Client: My target is a DUF86 domain-containing protein from Planctomycetota, possibly a single domain of it: MNPEDQIRLRHMLDAAMEIQQYAQSSIRQDLNRDKKLVHSLVRLLEIIGKAASQTSKQLRDNVPSIPWPVLIGMRNRLIHAYFSINLDVVWSTSTEDIPPLIEELSKLFNKHYENNQ

My starting nanobody is: EVQLVESGGGLVQPGGSLRLSCTASGMGFNIISMGWYRQAPGNQRELAATITGLRFPKYADSVKGRFTISRDKNTVYLQMNSLKPEDTAVYYCHLRLRNPGSIEEEYWGQGTQVTVSS

This is the structural model for those sequences.
């Protein structure tokens, strides 16, 4: 695994873990009133999408268990017409998709340690 | 109104393959996940496979490596390879969605029989 891909994967994992922390202490209704929480989740989700877009094709081809095209399109999923945030998508992505993403990213770091010894 | 249209299933020999499909009809909702649960006679209904909005699959341990779930828009597919007699069950399509107003709902198909026997 090249160093640039390693950096991108770390950014994705760190952002995903922070999302999980925020989501675990929240309920869906909190997004209706807590703009800081919403902006934090959106920002972290966008960081994941941006980092995914910066990974090499070789990495993406070798790790098909991660849905790279969907992650790269993260911003489009979160924003409705006229730049409004889709709170339902923000919530479902943060609570349903982030835990399995963390699992897959964590597996890559275990493989990386083995290969690097 | 949300409706689930299931297809596939049937009788197959051990080692064979089947492909299930399920289409969710309706408008104005966000799909959280789609997939299949299965229930053999005398057993509780159990997860076989689900797939999320970002297309993350989750499989029961008993089917990992043999079943593949995929999704195209509102249709979910389950490719079942290397089928074993213990895969014999009714497979129920399962849909979790969120309506406007933050209401999460779930829907179940009528079930599709899969029978694996020699």
């Amino acid at each position: 695994m090249n160093p640039e891909d390693q950096i991108r994967l770390r950014h994705m994992l760190d952002a995903a873990m922070e999302i999980q922390q925020y989501a675990q202490s929240s309920i869906r209704q909190d997004l209706n009133r807590d703009k800081k929480l919403v902006h934090s989740l959106v920002r972290l989700l966008e960081i994941i999408g941006k980092a995914a877009s910066q990974t090499s094709k070789q990495l993406r081809d070798n790790v098909p268990s991660i849905p790279w095209p969907v992650l790269i399109g993260m911003r489009n999923r979160l924003i409705h017409a006229y730049f409004s945030i889709n709170l339902d998508v923000v919530w479902s992505t943060s609570t349903e998709d982030i835990p399995p993403l963390i699992e897959e990213l964590s597996k890559l770091f275990n493989k990386h340690y083995e290969n690097n010894q | 109104e949300v409706q689930l249209v299931e297809s596939g299933g049937g009788l197959v020999q051990p080692g064979g393959s089947l492909r299930l499909s399920c289409t969710a009809s309706g408008m104005g909702f966000n799909i959280i996940s789609m997939g299949w649960y299965r229930q053999a006679p005398g057993n509780q209904r159990e997860l076989a496979a689900t797939i999320t909005g970002l297309r993350f699959p989750k499989y029961a341990d008993s089917v990992k490596g043999r079943f593949t779930i995929s999704r195209d828009k509102n249709t979910v597919y389950l490719q079942m390879n290397s089928l074993k007699p213990e895969d014999t069950a009714v497979y129920y399509c399962h849909l979790r969605l969120r309506n406007p107003g933050s209401i999460e709902e779930e829907y179940w198909g009528q079930g599709t029989q899969v029978t694996v026997s020699s």

How does it sit?

Consultant: The structures and binding changes here are all computed, not measured, and numbering runs sequentially along each chain. The nanobody meets a mostly helical surface. In CDR1, I32 rests against target E96. In CDR2, T52 and the L54 backbone hydrogen-bond to target D97, while L54 and F56 pack nearby. In CDR3, R96 forms a salt bridge with target E96, R98 lies against target D88 near R28, and S102 touches that arginine.

Client: What does the first trial, T52S with P100S and S102G, do?

Consultant: The calculation disfavors it. Binder T52 loses a methyl beside its hydrogen bond to target D97, and CDR3 changes where it meets target D88 and R28. No reliable binding mode emerges, and no single substitution can be blamed.

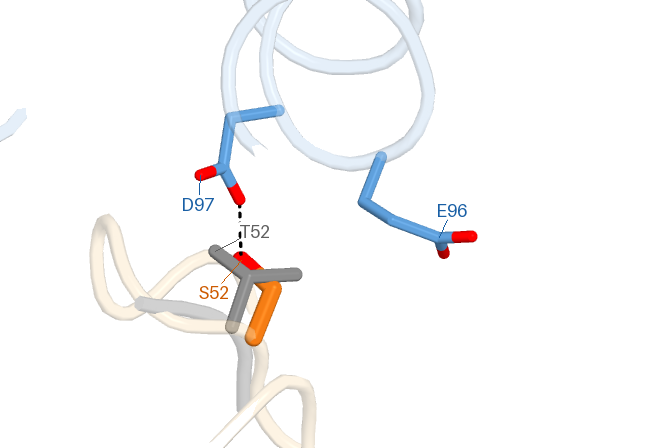
T52S near target E96 and D97, with the old side chain gray, the new one orange and target residues blue. Each close-up shows one of several predicted models, with close polar atoms joined by dashes; the text follows the consensus of the predictions, so the two can differ.

Client: And F56L, in CDR2?

Consultant: It is predicted to be damaging. The phenylalanine lies against target P67, D97, P100 and L101, and with leucine the placement becomes uncertain. This largely nonpolar patch probably suits a broad, flat ring.

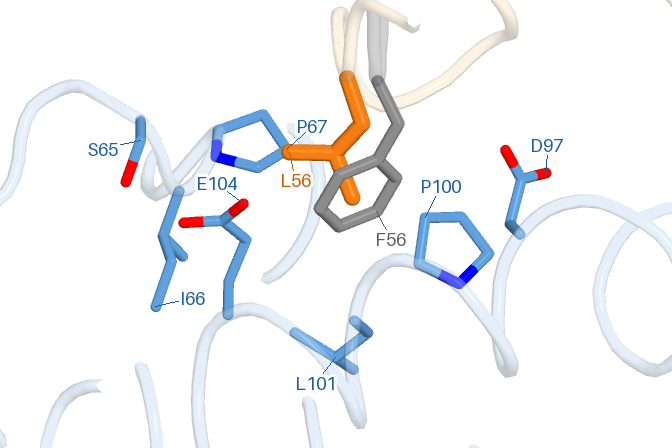
F56L overlaid on the earlier pose, near target P67, D97, P100 and L101.

Client: What about N99F, in CDR3?

Consultant: The modelled interface deteriorates. The asparagine only grazes target D88, yet the variant has no dependable pose. So slight a contact does not explain the loss.

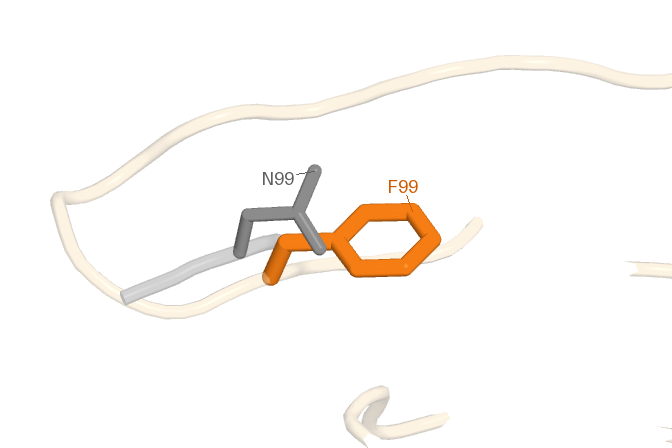
N99F, with no target residue close enough to draw.

Client: How does N30V fare?

Consultant: The calculation favors it, and it becomes the working design. In CDR1, asparagine merely brushes target N86, D88 and V89, whereas valine packs against D88 and V89. A compact nonpolar group plausibly fits better beside the target's valine.

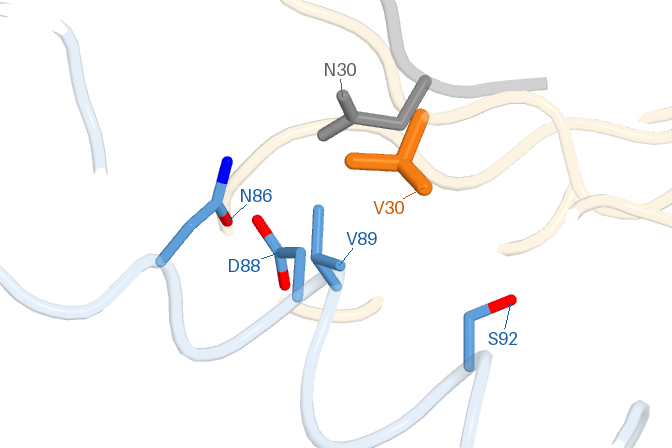
N30V with target N86, D88, V89 and S92.

Client: What happens with F56Y?

Consultant: This is predicted to be severely damaging, with no convincing pose. Tyrosine keeps the ring but adds a hydroxyl, which may find neither room nor a partner around target P67, P100 and L101.

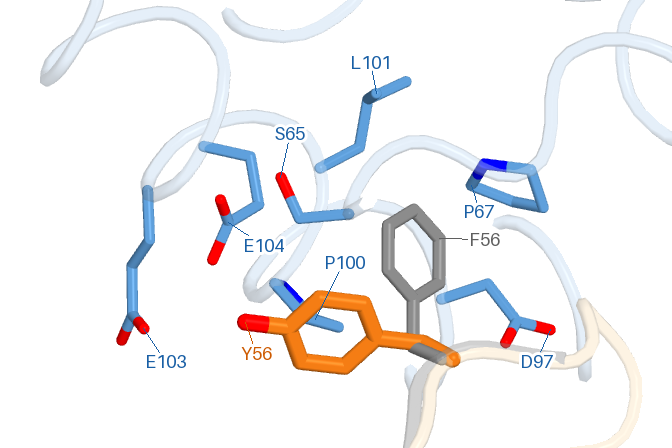
F56Y overlaid on the earlier pose, near target P67, D97, P100 and L101.

Client: And S102T?

Consultant: It is predicted to be tolerated, with essentially no change. Threonine keeps serine's contact with target R28 and adds packing and a hydrogen bond to Q29. The extra contacts bring no evident benefit, so serine stays.

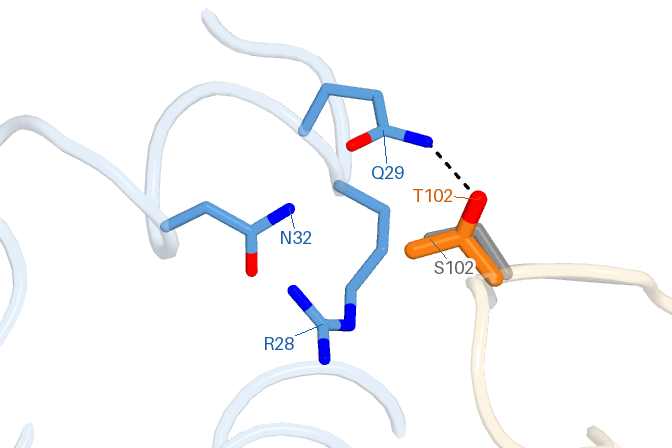
S102T with target R28, Q29 and N32.

Client: What does G53E do in CDR2?

Consultant: It is disfavored by the calculation. Glycine hardly reaches target R77 and D97, while glutamate packs against R77 and forms a salt bridge with it. The cost of bringing another acid near target D97 may outweigh that pairing.

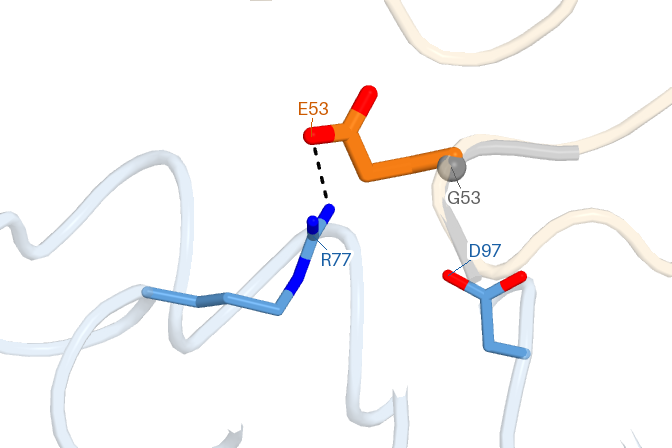
G53E with target R77 and D97.

Client: Suppose I combine I31H, T52H and F56R?

Consultant: The modelled interface deteriorates sharply, and the binder has no settled position. Its I31 has no steady target contact, but the other substitutions replace the hydroxyl bonded to target D97 and put a charge on the P67 patch. Either could matter; this trial cannot separate them.

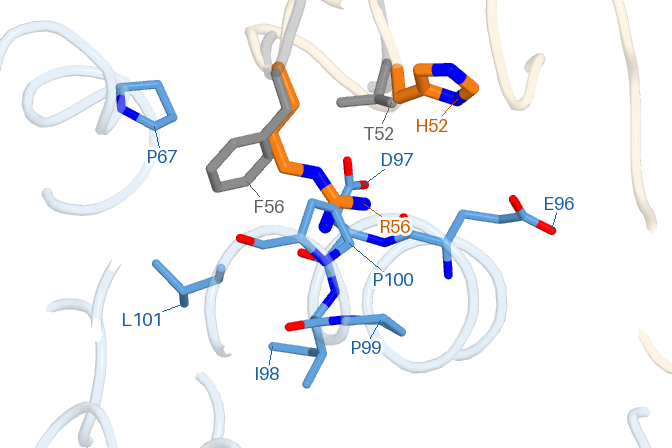
F56R and T52H overlaid on the earlier pose, near target P67, E96, D97 and P100.

Client: What about R96E on the binder?

Consultant: The calculation strongly disfavors it. The arginine's salt bridge with target E96 is lost, and no trustworthy pose remains. Repulsion between the two glutamates is a likely cause.

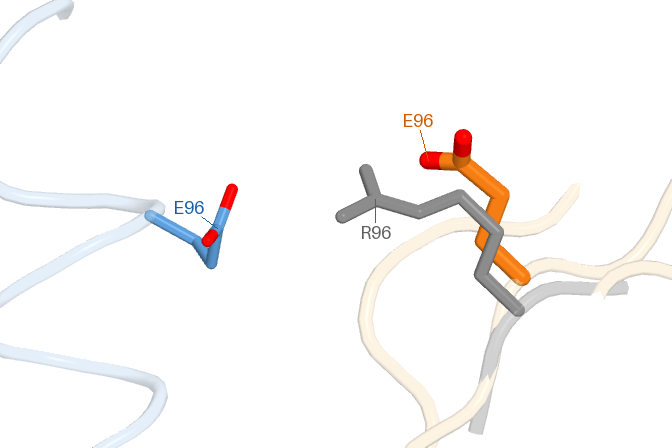
Binder R96E with target E96.

Client: And T52Y by itself?

Consultant: It is predicted to be highly damaging. Threonine holds a hydroxyl close to the backbone, where it bonds to target D97. Tyrosine carries its hydroxyl much farther out, on a ring that probably cannot fit, and the pose becomes unreliable.

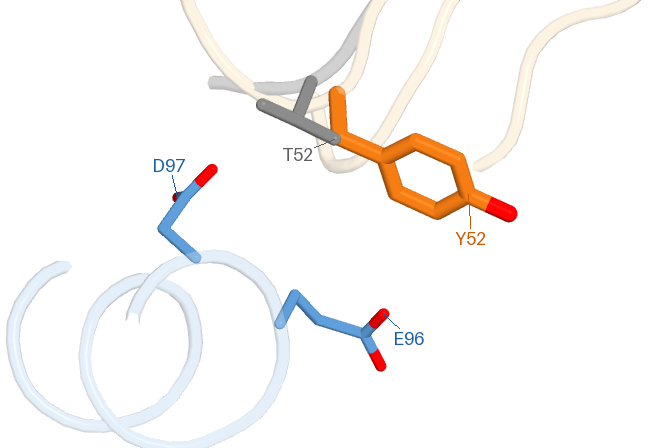
T52Y overlaid on the earlier pose, near target E96 and D97.

Client: How does R98L come out?

Consultant: The modelled interface improves greatly, making this the working design. Arginine packs against target D88 and W91; leucine keeps only D88, but binder S102 gains hydrogen bonds to target R28 and D88. Removing a positive charge that starts out near R28 may let CDR3 settle closer.

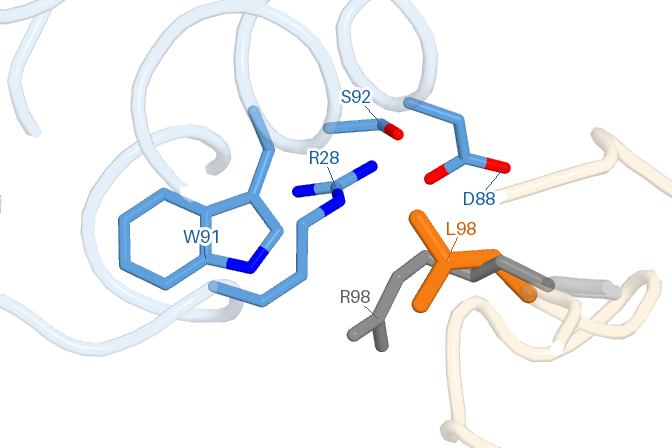
R98L with target R28, D88, W91 and S92.

Client: What about R55L, in CDR2?

Consultant: Here the calculation disfavors it heavily. Leucine removes a like charge near target R77, packs against P67, V70, R77 and D97, and bonds to D97 through its backbone. But the pose shifts. Binder T52 reaches target P100 and binder R71 pairs with target E96, while CDR1 loses its packing on D88, V89 and E96. That loss may outweigh the gains.

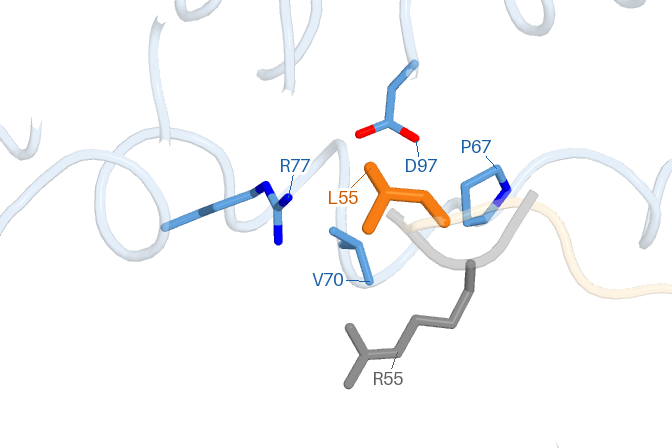
R55L with target P67, V70, R77 and D97.

Client: And G53R?

Consultant: It is predicted to be advantageous and joins the working design. Where glycine scarcely touches the target, arginine reaches V89, although binder L54 loses contact with target R77. Given the glutamate result, a positive charge may suit the surroundings of target D97 better, though no salt bridge appears.

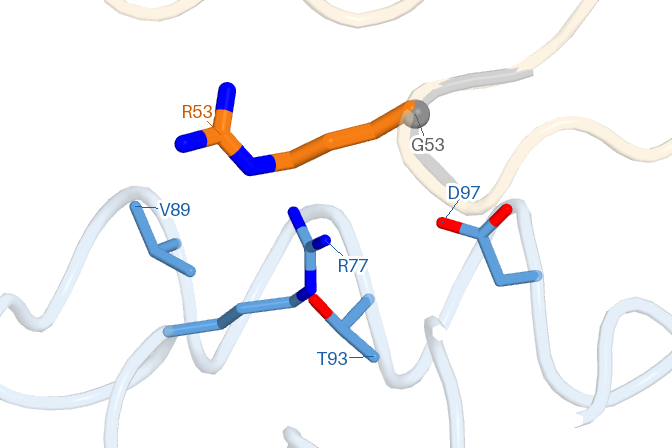
G53R with target R77, V89, T93 and D97.

Client: What does R55L do with R53 present?

Consultant: Now it is predicted to be tolerated, about level with the working design, so it is not adopted. Both side chains pack on target V70, and removing the like charge near R77 yields no clear gain. Its effect evidently depends on the neighboring residue.

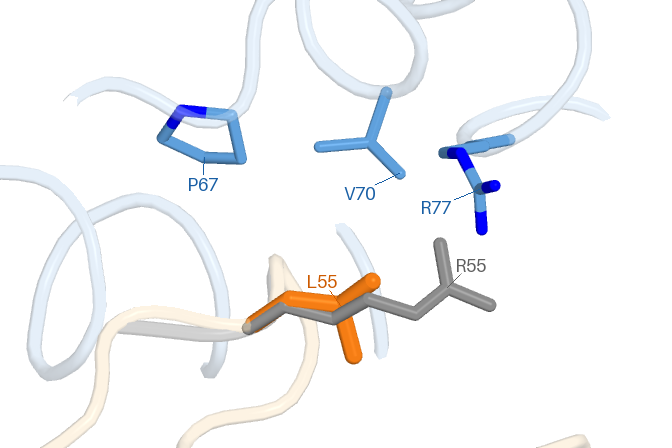
R55L with target P67, V70 and R77.

Client: And R55L together with I31L and P57T?

Consultant: The calculation favors the combination, and all three are carried forward. Binder L55 rests on target V70, L31 skims target S92 just as isoleucine does, and position 57 still has no steady contact. Binder L54 gains packing on target M74, perhaps through a small loop adjustment, but no one substitution can take the credit.

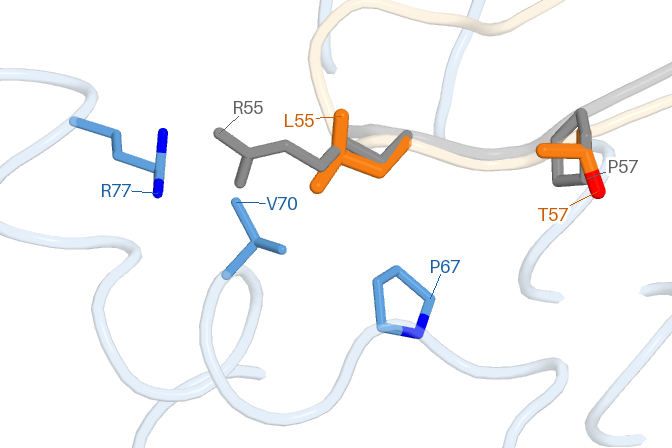
R55L and P57T with target P67, V70 and R77.

Client: What about T52N?

Consultant: The modelled interface deteriorates badly, leaving no credible pose. Threonine here packs against target E96 and hydrogen-bonds to D97. Asparagine can also donate hydrogen bonds, but its shape probably cannot reproduce that fit.

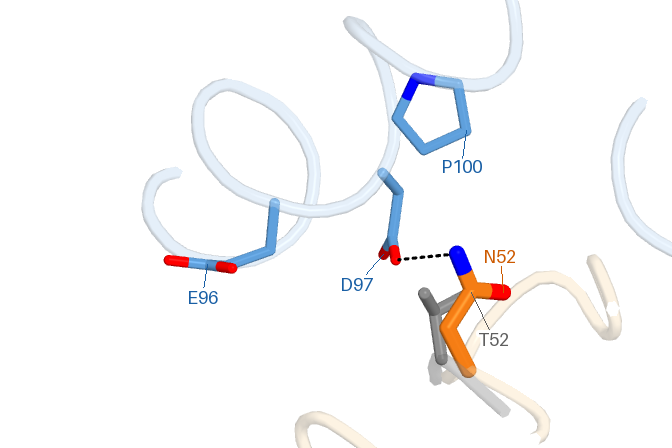
T52N with target E96, D97 and P100.

Client: Which design is best overall?

Consultant: The one carrying N30V, I31L, G53R, R55L, P57T and R98L: EVQLVESGGGLVQPGGSLRLSCTASGMGFVLISMGWYRQAPGNQRELAATITRLLFTKYADSVKGRFTISRDKNTVYLQMNSLKPEDTAVYYCHLRLLNPGSIEEEYWGQGTQVTVSS

Its interface is confidently modelled, and its predicted binding is far better than the starting design's.

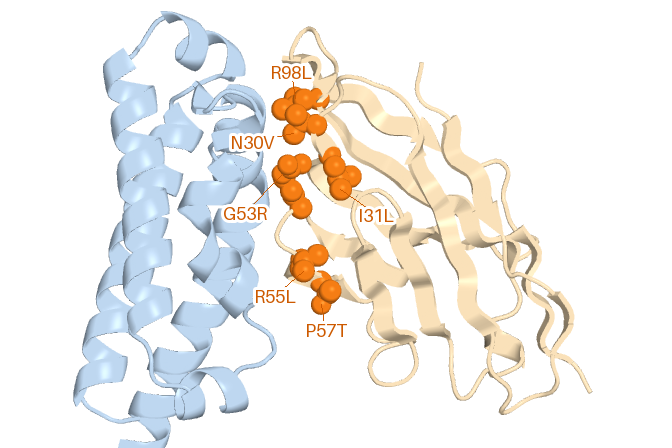
The final complex, target pale blue and binder pale orange, with side chains that differ from the start as orange spheres.

Client: So what does this target want from a binder?

Consultant: The predictions favor a CDR2 anchored on target D97 by T52 and the L54 backbone, with F56 covering target P67, P100 and L101, and leucines at 54 and 55 against target M74 and V70. They favor binder R96 and I32 against target E96, nonpolar V30 and L98 beside target D88, and a small hydroxyl side chain at 102 near target R28. At binder position 53, arginine is preferred.

They argue against replacing binder T52 or F56, even with similar residues, and against glutamate at 53 or 96, phenylalanine at 99 and arginine at 98. They also caution against gaining CDR2 contacts at the expense of CDR1's packing.